# Designing an antibody Fv against a Campylobacterales DUF1104 domain-containing protein

Target sequence: MKIIIAFLLACTISFAKTDYSEMSTQELIAIMGYVKKSEENKFNNELRSRIPTMNEKEKKEYLKNKKKQNK

Starting Fv, numbered sequentially along its heavy (H:) and light (L:) chains: VH: QVQLVQSGAEVKKPGASVKVSCKASGYTFTDHYIHWVRQAPGQGLEWMGYIDPNSGDTSYHQNFKDRVTMTRDTSISTAYMELSRLRSDDTAVYYCARSLGKEVADLLFDIWGQGTTVTVSS VL: DIVMSQSPSSLSASVGDRVTITCKSSQSLYDSEWDLEMLAWYQQKPGKSPKLLIYWADVLHSGVPDRFSGSGSGTDFTLTISSLQPEDFATYYCQQAYDGATFGQGTKLEIK

Here is the predicted structure of the unmutated complex.
């Protein structure tokens, strides 16, 4: 379910728009690793700006996805 | 509007104490640390320590830990910094500052008070 | 304490110029758990409190104009103003957030 939703979100973002400020923190976390290279800086700037307000579940998911990307 | 409002200027004699207040508004007081940073005339910024308003726990820089006490009153969203045994080289503007967040954002200062000038002279 | 050294100590520039200020730390500011550089930049105008510009080396703080940018890693960091405006004449401080807080000595940016 989450993987399918994340792929659909990534597809629509790629075709429609790339305004990450309109996405929720959970949506941003869900597409970590799927953003095209030309958008990575803009995406990462928005996502990192959310870190101070993440709840514990969001922080755990962010760190899990970050570790996966760095491997 | 998120802001920190500090108490007014103080003139003190060497050996006295000063207590500066920092009233927070526009945000949940217990969700952010309150830091204290001072700036001597014509000098840079010197971090003194912080208080977690939720727990009351403090951490002080080694240079101040024997003379500084940081407290808070959550019922009025106010933090306090008291510096004792004042010397002439304690003359500075004293700022309170809010952390951007906790954990990895706990030492990033996104909101600052207007500063409180403390002058120590004989 | 981690020592922070800024360069230059002062500079003069004209409106429209590209300005670069550097900051060096006595040890790495990299946090491997979060994959973040624990470095911030502040602007301070005379008689005013500091204002956060950049945190984690390259994250622009809310409300800060995009002519400000940060870069660097480890021990070497840079603040860049791409096209200097009249309101940018101020003193700039870097600050490490890795172990306590330590500020650089400041860089005073003056109008030419």
């Amino acid at each position: 379910m989450k993987i399918i939703i994340a792929f659909l979100l990534a597809c629509t973002i790629s075709f429609a728009k790339t305004d990450y400020s309109e996405m929720s923190t959970q949506e941003l976390i869900a597409i970590m690793g799927y953003v095209k290279k030309s958008e990575e800086n803009k995406f990462n700037n928005e996502l990192r700006s959310r870190i101070p307000t993440m709840n514990e579940k969001e922080k755990k998911e962010y760190l899990k996805n970050k570790k996966k990307q760095n491997k | 509007q998120v802001q920190l409002v500090q108490s007014g200027a103080e003139v003190k004699k060497p050996g006295a104490s000063v207590k500066v207040s920092c009233k927070a508004s526009g945000y949940t007081f217990t969700d952010h640390y309150i830091h204290w940073v001072r700036q001597a005339p014509g000098q840079g910024l010197e971090w003194m320590g912080y208080i977690d308003p939720n727990s009351g726990d403090t951490s002080y820089h080694q240079n101040f830990k024997d003379r500084v006490t940081m407290t808070r009153d959550t019922s009025i969203s106010t933090a306090y910094m008291e510096l004792s045994r004042l010397r002439s080289d304690d003359t500075a503007v004293y700022y309170c500052a809010r952390s951007l967040g906790k954990e990895v954002a706990d030492l990033l200062f996104d909101i600052w008070g207007q500063g409180t000038t403390v002058t120590v002279s004989s | 304490d981690i020592v922070m050294s800024q360069s230059p100590s002062s500079l003069s520039a004209s409106v429209g110029d590209r300005v670069t200020i550097t900051c060096k730390s006595s040890q790495s500011l990299y946090d491997s758990e979060w994959d973040l550089e624990m470095l911030a930049w502040y602007q301070q105008k005379p008689g005013k409190s500091p204002k956060l510009l950049i945190y984690w080396a390259d994250v622009l703080h809310s409300g800060v104009p995009d002519r400000f940018s940060g870069s660097g890693s480890g021990t070497d960091f840079t603040l860049t103003i791409s096209s200097l405006q009249p309101e940018d004449f101020a003193t700039y401080y870097c600050q490490q957030a890795y172990d306590g807080a330590t500020f650089g000595q400041g860089t005073k940016l003056e109008i030419k």

All structures and binding outcomes here are computed predictions, not assay measurements.

## Variant 1

Checked in silico, H:glycine 101 to tyrosine with H:glutamate 103 to glutamine looks like a downgrade from the starting design, our first template. In CDR-H3, H:Gly101 originally grazes target Pro52, while H:Glu103 forms a salt bridge with target Lys59. The variant has no reliable pose. Added bulk or lost charge could be responsible.

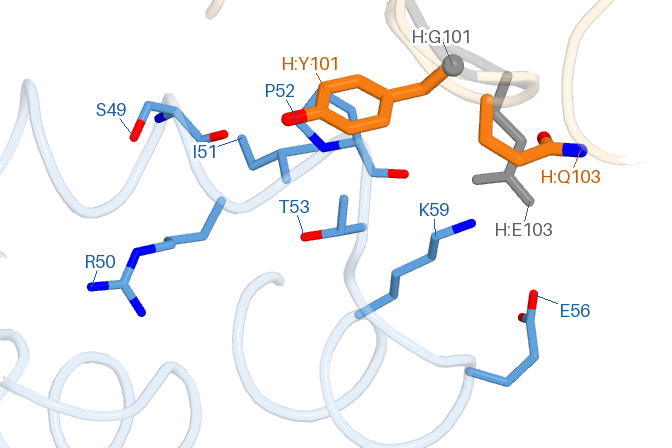
H:Gly101 to tyrosine and H:Glu103 to glutamine are overlaid on the template pose near target Pro52, Glu56 and Lys59, with old side chains gray, new ones orange and target residues blue. Here and below, any dashes link polar atoms that lie close in one sampled model; the text goes by what most predictions agree on, which may be fewer bonds.

## Variant 2

With H:glycine 101 to isoleucine, the binder's predicted hold on the target is weaker. Glycine's slight contact with target Pro52 gives way to an uncertain pose. A branched side chain may crowd the loop or restrict a backbone shape that glycine allows.

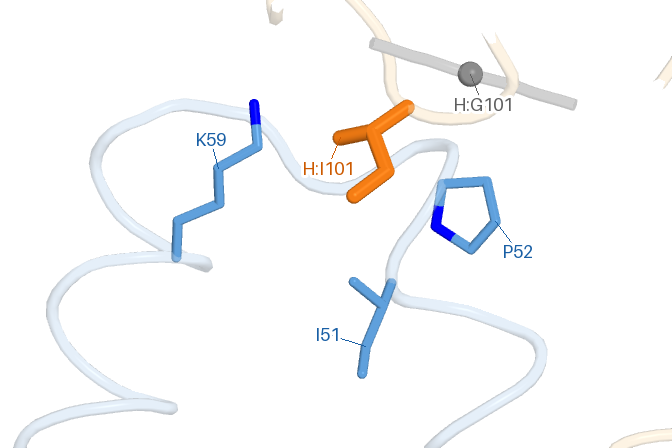
H:Gly101 to isoleucine is shown with target Ile51, Pro52 and Lys59.

## Variant 3

Given L:glutamate 33 to tryptophan, the variant is expected to fall short of the template. L:Glu33, in CDR-L1, only brushes target Leu63. A large aromatic ring could in principle cover that leucine, but the complex cannot be modelled confidently enough to show any such packing.

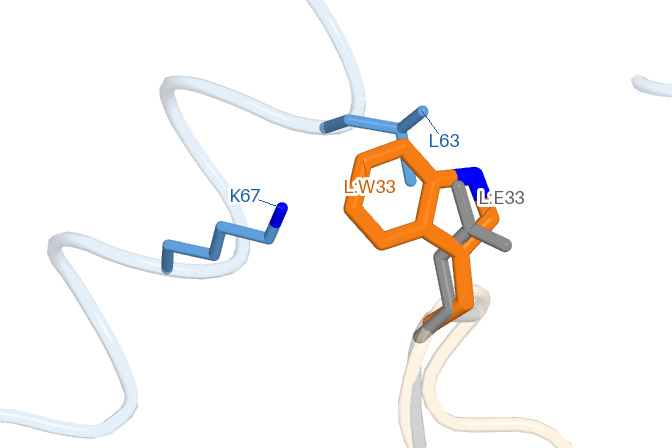
L:Glu33 to tryptophan is shown with target Leu63 and Lys67.

## Variant 4

Modelled alone, L:glutamate 33 to aspartate looks like a step down. Aspartate keeps the charge but shortens the side chain beside target Leu63, and the pose becomes uncertain. Since tryptophan also loses, glutamate's combination of length and polarity may matter.

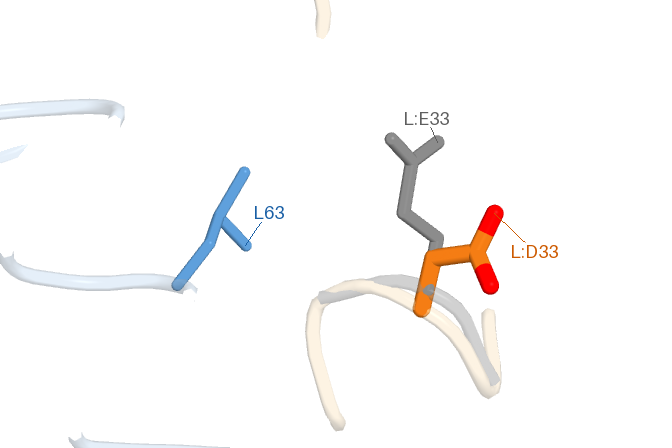
L:Glu33 to aspartate appears beside target Leu63.

## Variant 5

In the H:glutamate 103 to arginine variant, the computed hold is far weaker. Glutamate pairs with target Lys59 despite lying near the negative target Glu56. Arginine yields no dependable pose, but the result suggests that complementing the lysine matters more than complementing Glu56.

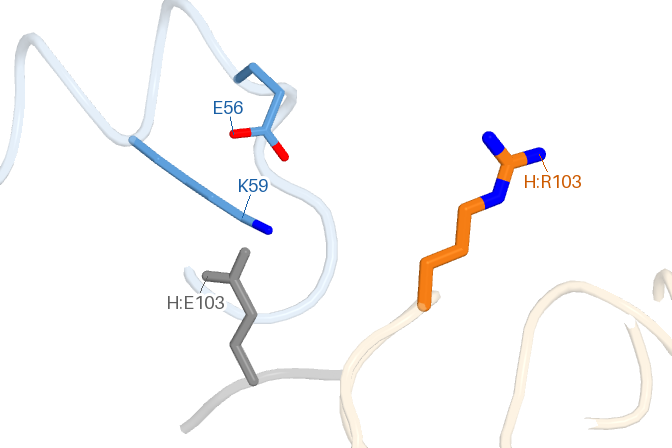
H:Glu103 to arginine is overlaid on the template pose near target Glu56 and Lys59.

## Variant 6

Given H:glycine 101 to proline and L:glutamate 33 to glutamine, binding is expected to fall far below the template's. The original residues lightly touch target Pro52 and Leu63, respectively, and their replacements cannot be placed confidently. Proline may distort CDR-H3, although its effect cannot be separated from the lost light-chain charge.

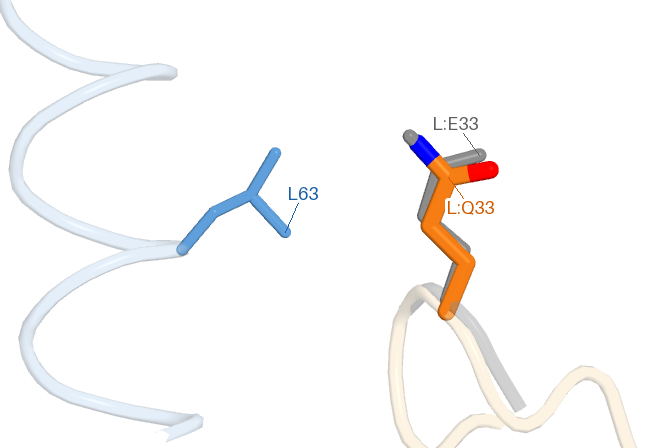
L:Glu33 to glutamine is overlaid on the template pose near target Leu63.

## Variant 7

In silico, H:valine 104 to glycine looks like a downgrade. This CDR-H3 valine makes only marginal contact with target Ile51, yet without it the pose is unreliable. Its branched side chain perhaps steadies the loop, which glycine would loosen.

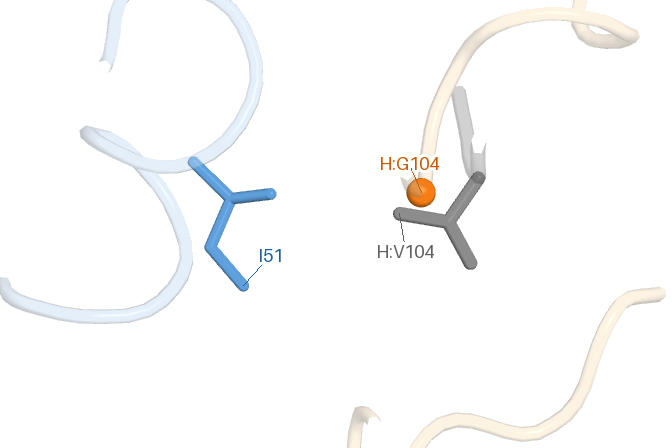
H:Val104 to glycine appears beside target Ile51.

## Variant 8

With H:leucine 100 to tryptophan, the predicted grip is much weaker. H:Leu100, in CDR-H3, rests against target Pro52, a good match between nonpolar surfaces. No trustworthy pose emerges for tryptophan, whose fused rings may be too broad for this space.

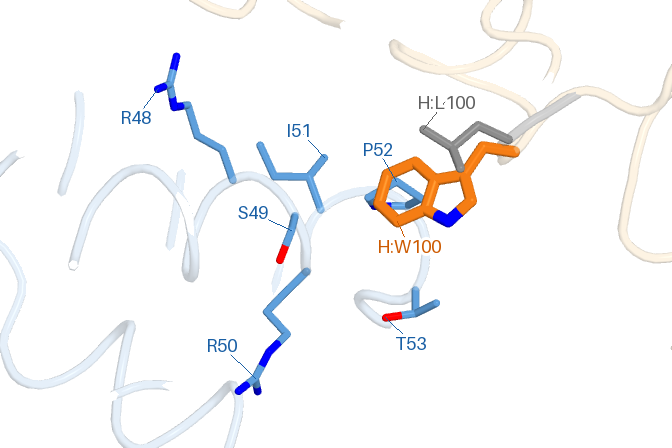
H:Leu100 to tryptophan is overlaid on the template pose near target Arg48 through Thr53.

## Variant 9

Given H:glutamate 103 to aspartate and L:valine 59 to isoleucine, the variant is expected to surpass the template. H:Asp103 keeps the salt bridge to target Lys59 and remains near target Glu56, though glutamate's packing against the lysine is absent in this model. In CDR-L2, L:Ile59 lies against target Arg48, as valine does.

The shorter acid or the larger hydrophobic group may fit better, but the contacts do not say which. Both changes enter the template.

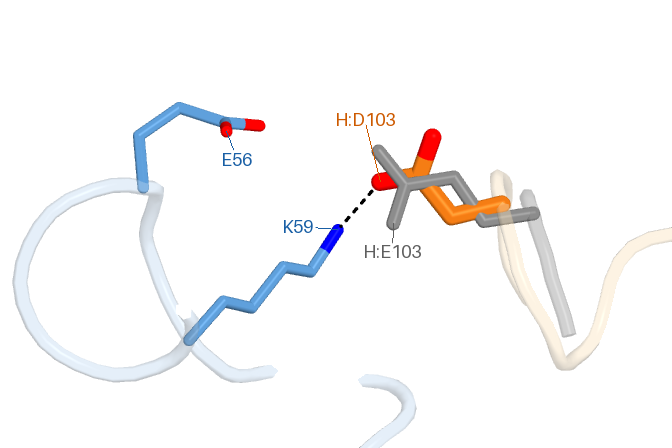
H:Glu103 to aspartate is shown with target Glu56 and Lys59.

## Variant 10

Checked computationally, H:aspartate 103 to tyrosine looks like a setback. Tyrosine hydrogen-bonds to target Glu56 and leans against target Lys59, but the salt bridge disappears. That charge pair seems to be worth more than the new contacts and the relief from repulsion by Glu56.

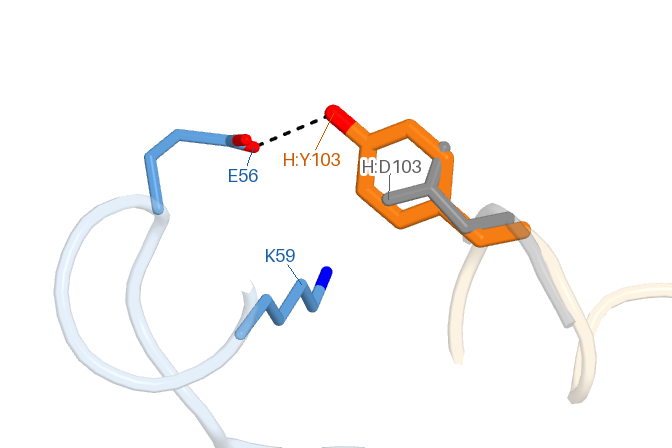
H:Asp103 to tyrosine is shown with target Glu56 and Lys59.

## Variant 11

In the L:alanine 97 to valine variant, the modelled hold is stronger. Neither residue at this CDR-L3 position contacts the target consistently, but L:Trp34 gains a backbone hydrogen bond to target Tyr62. The effect is probably indirect, with valine perhaps supporting the neighboring CDR-L1 loop. L:Val97 joins the template.

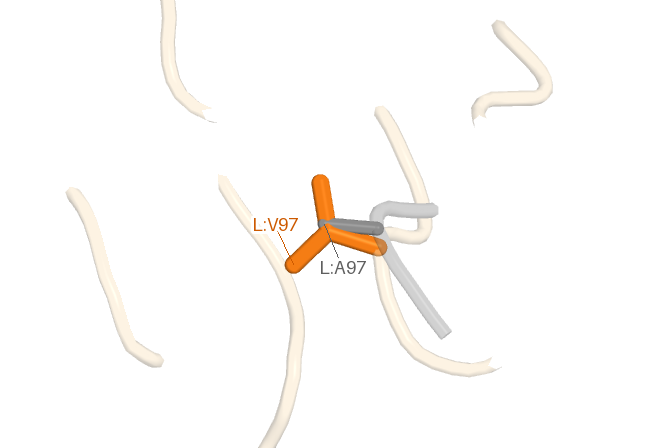
L:Ala97 to valine is shown with no target residue close enough to draw.

## Variant 12

Given H:glycine 101 to histidine and H:valine 104 to tyrosine, the variant is expected to fall far short of the template. Small residues that skim target Pro52 and Ile51 become rings, and the pose is no longer well defined. Crowding is plausible, though neither change is isolated. Every variant that replaces H:Gly101 has lost ground.

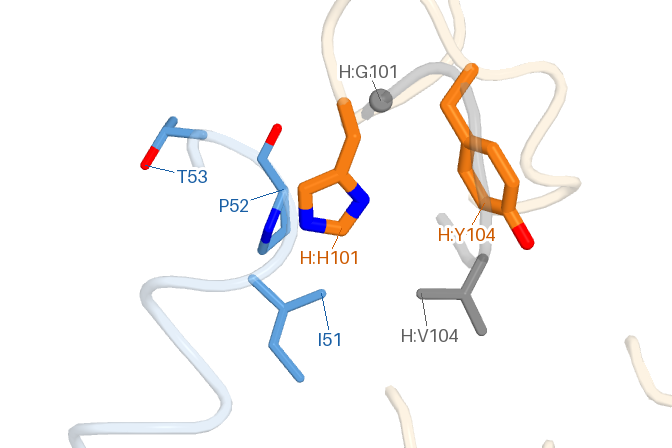
H:Gly101 to histidine and H:Val104 to tyrosine are overlaid on the template pose near target Ile51, Pro52 and Thr53.

## Variant 13

In silico, H:aspartate 103 to glutamate with L:isoleucine 59 to valine looks like a downgrade. Either acid pairs with target Lys59, and either hydrophobic residue meets target Arg48 and Ser49. The variant even gains packing of L:Trp56 on target Arg48 and a backbone hydrogen bond from L:Asp58 to target Asn45. The contacts do not explain the loss, but this reversal agrees with variant 9.

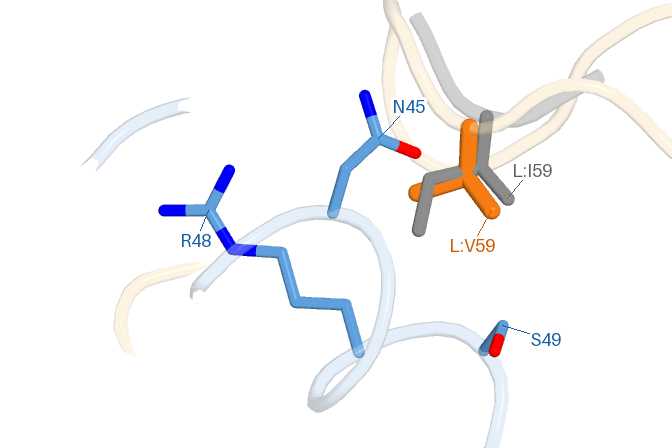
L:Ile59 to valine is shown with target Asn45, Arg48 and Ser49.

## Variant 14

With H:aspartate 103 to tryptophan, the predicted hold is weaker. Tryptophan spreads across target Asn55, Glu56 and Lys59 but cannot form aspartate's salt bridge. As with tyrosine, aromatic surface seems a poor substitute for negative charge on this polar patch.

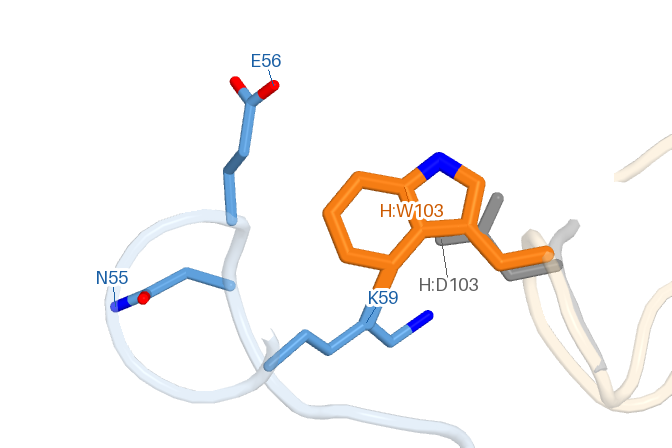
H:Asp103 to tryptophan is shown with target Asn55, Glu56 and Lys59.

## Variant 15

Given H:leucine 100 to tyrosine, the variant is expected to bind better than the template. Both residues sit against target Pro52. Elsewhere, L:Glu33 now packs against target Leu63, and framework residue L:Tyr55 meets target Ser49 and hydrogen-bonds to its backbone, while L:Trp56 loses contact with target Ile51.

Aromatic rings often stack well on proline, and a single ring may fit where tryptophan's two do not. The light-chain differences suggest that the wider interface also adjusts. H:Tyr100 is carried forward.

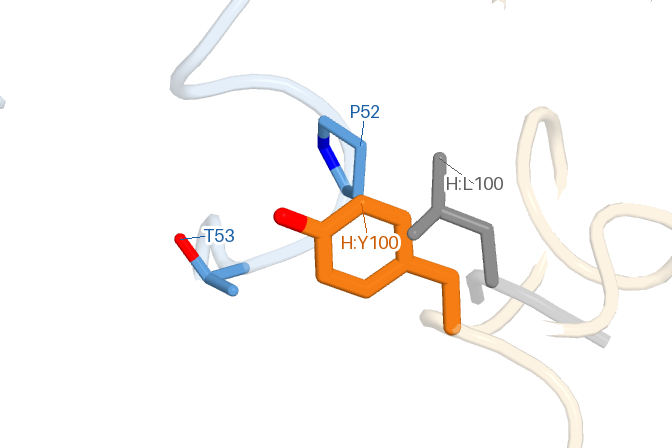
H:Leu100 to tyrosine appears beside target Pro52 and Thr53.

## Variant 16

Modelled together, H:tyrosine 100 to arginine and H:lysine 102 to aspartate look like a step down. Arginine still reaches target Pro52. In CDR-H3, H:Lys102 only grazes target Pro52 and Lys59, whereas aspartate forms a salt bridge with that lysine but approaches target Glu56. Losing the ring, adding repulsion, or both may outweigh the new bridge.

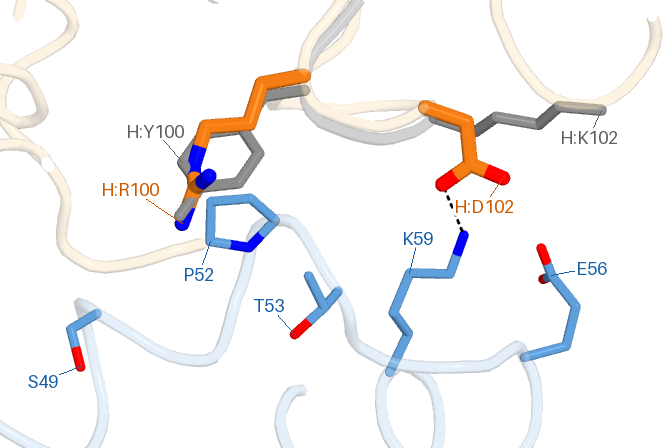
H:Tyr100 to arginine and H:Lys102 to aspartate are shown with target Pro52, Glu56 and Lys59.

## Variant 17

In the H:alanine 105 to glycine variant, the computed grip is weaker. This CDR-H3 alanine presses against target Pro52, while glycine makes no lasting contact, and L:Tyr55 loses the proline too. New packing of H:Asp103 on target Lys59 and H:Val104 on target Ile51 does not compensate. The methyl group appears to help enclose the proline.

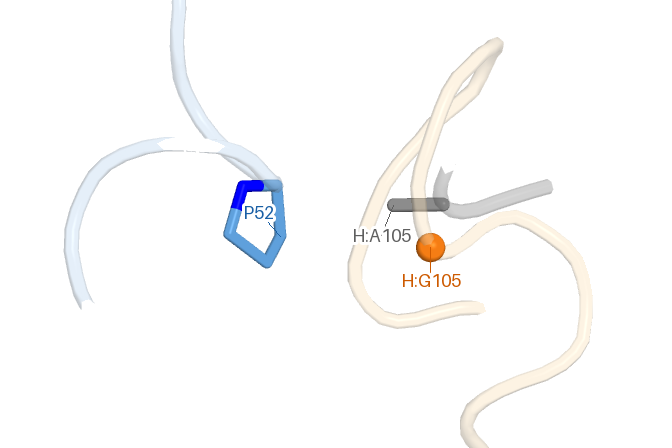
H:Ala105 to glycine appears beside target Pro52.

## Variant 18

Given H:lysine 102 to arginine, the variant is expected to roughly equal the template. Both side chains are long and positive, and both only brush target Pro52 and Lys59, which probably explains the tolerance. The template keeps lysine.

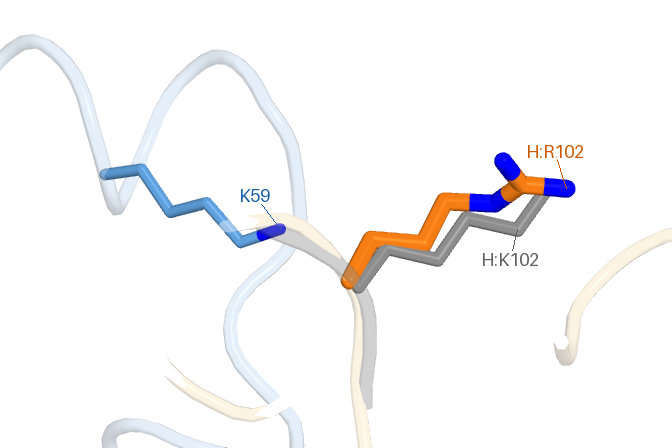
H:Lys102 to arginine appears beside target Lys59.

## The final design and what the target wants

The best design overall is: VH: QVQLVQSGAEVKKPGASVKVSCKASGYTFTDHYIHWVRQAPGQGLEWMGYIDPNSGDTSYHQNFKDRVTMTRDTSISTAYMELSRLRSDDTAVYYCARSYGKDVADLLFDIWGQGTTVTVSS VL: DIVMSQSPSSLSASVGDRVTITCKSSQSLYDSEWDLEMLAWYQQKPGKSPKLLIYWADILHSGVPDRFSGSGSGTDFTLTISSLQPEDFATYYCQQVYDGATFGQGTKLEIK

It carries H:Tyr100, H:Asp103, L:Ile59 and L:Val97. Its interface is modelled confidently, and it is predicted to bind far better than the starting Fv.

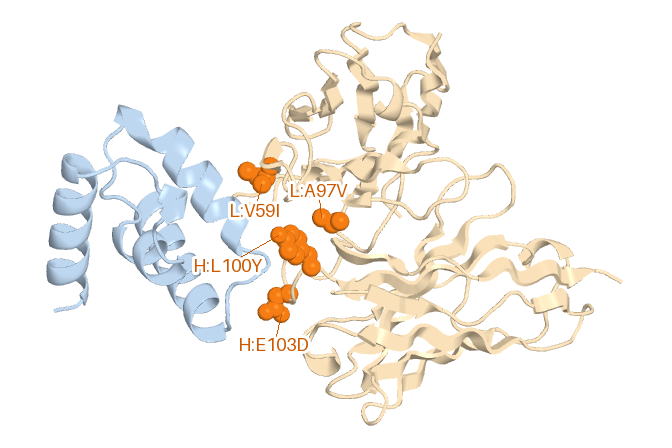
The whole final complex shows the target in pale blue and the binder in pale orange, with side chains that differ from the start as orange spheres.

The predictions favor a snug enclosure of target Pro52 by the rings of H:Tyr100 and L:Tyr55 and the methyl of H:Ala105. They also favor an acid at H:103 facing target Lys59, despite the nearby Glu56. Aspartate there is preferred in combination with L:Ile59, and L:Val97 seems to help indirectly.

The light chain covers the target's helices, largely through residues these variants leave untested. In the model, L:Trp34 lays its aromatic surface against target Ile51, Lys59, Tyr62 and Leu63. The acids L:Asp35 and L:Asp58 pair with target Lys66 and Arg48, respectively, while L:Leu36, L:Trp56 and L:Ile59 pack around that arginine.

The predictions favor keeping H:Gly101, H:Val104 and L:Glu33, modest as their contacts are. They argue against tryptophan at H:100, glycine at H:105, and a positive or aromatic side chain in place of the acid at H:103.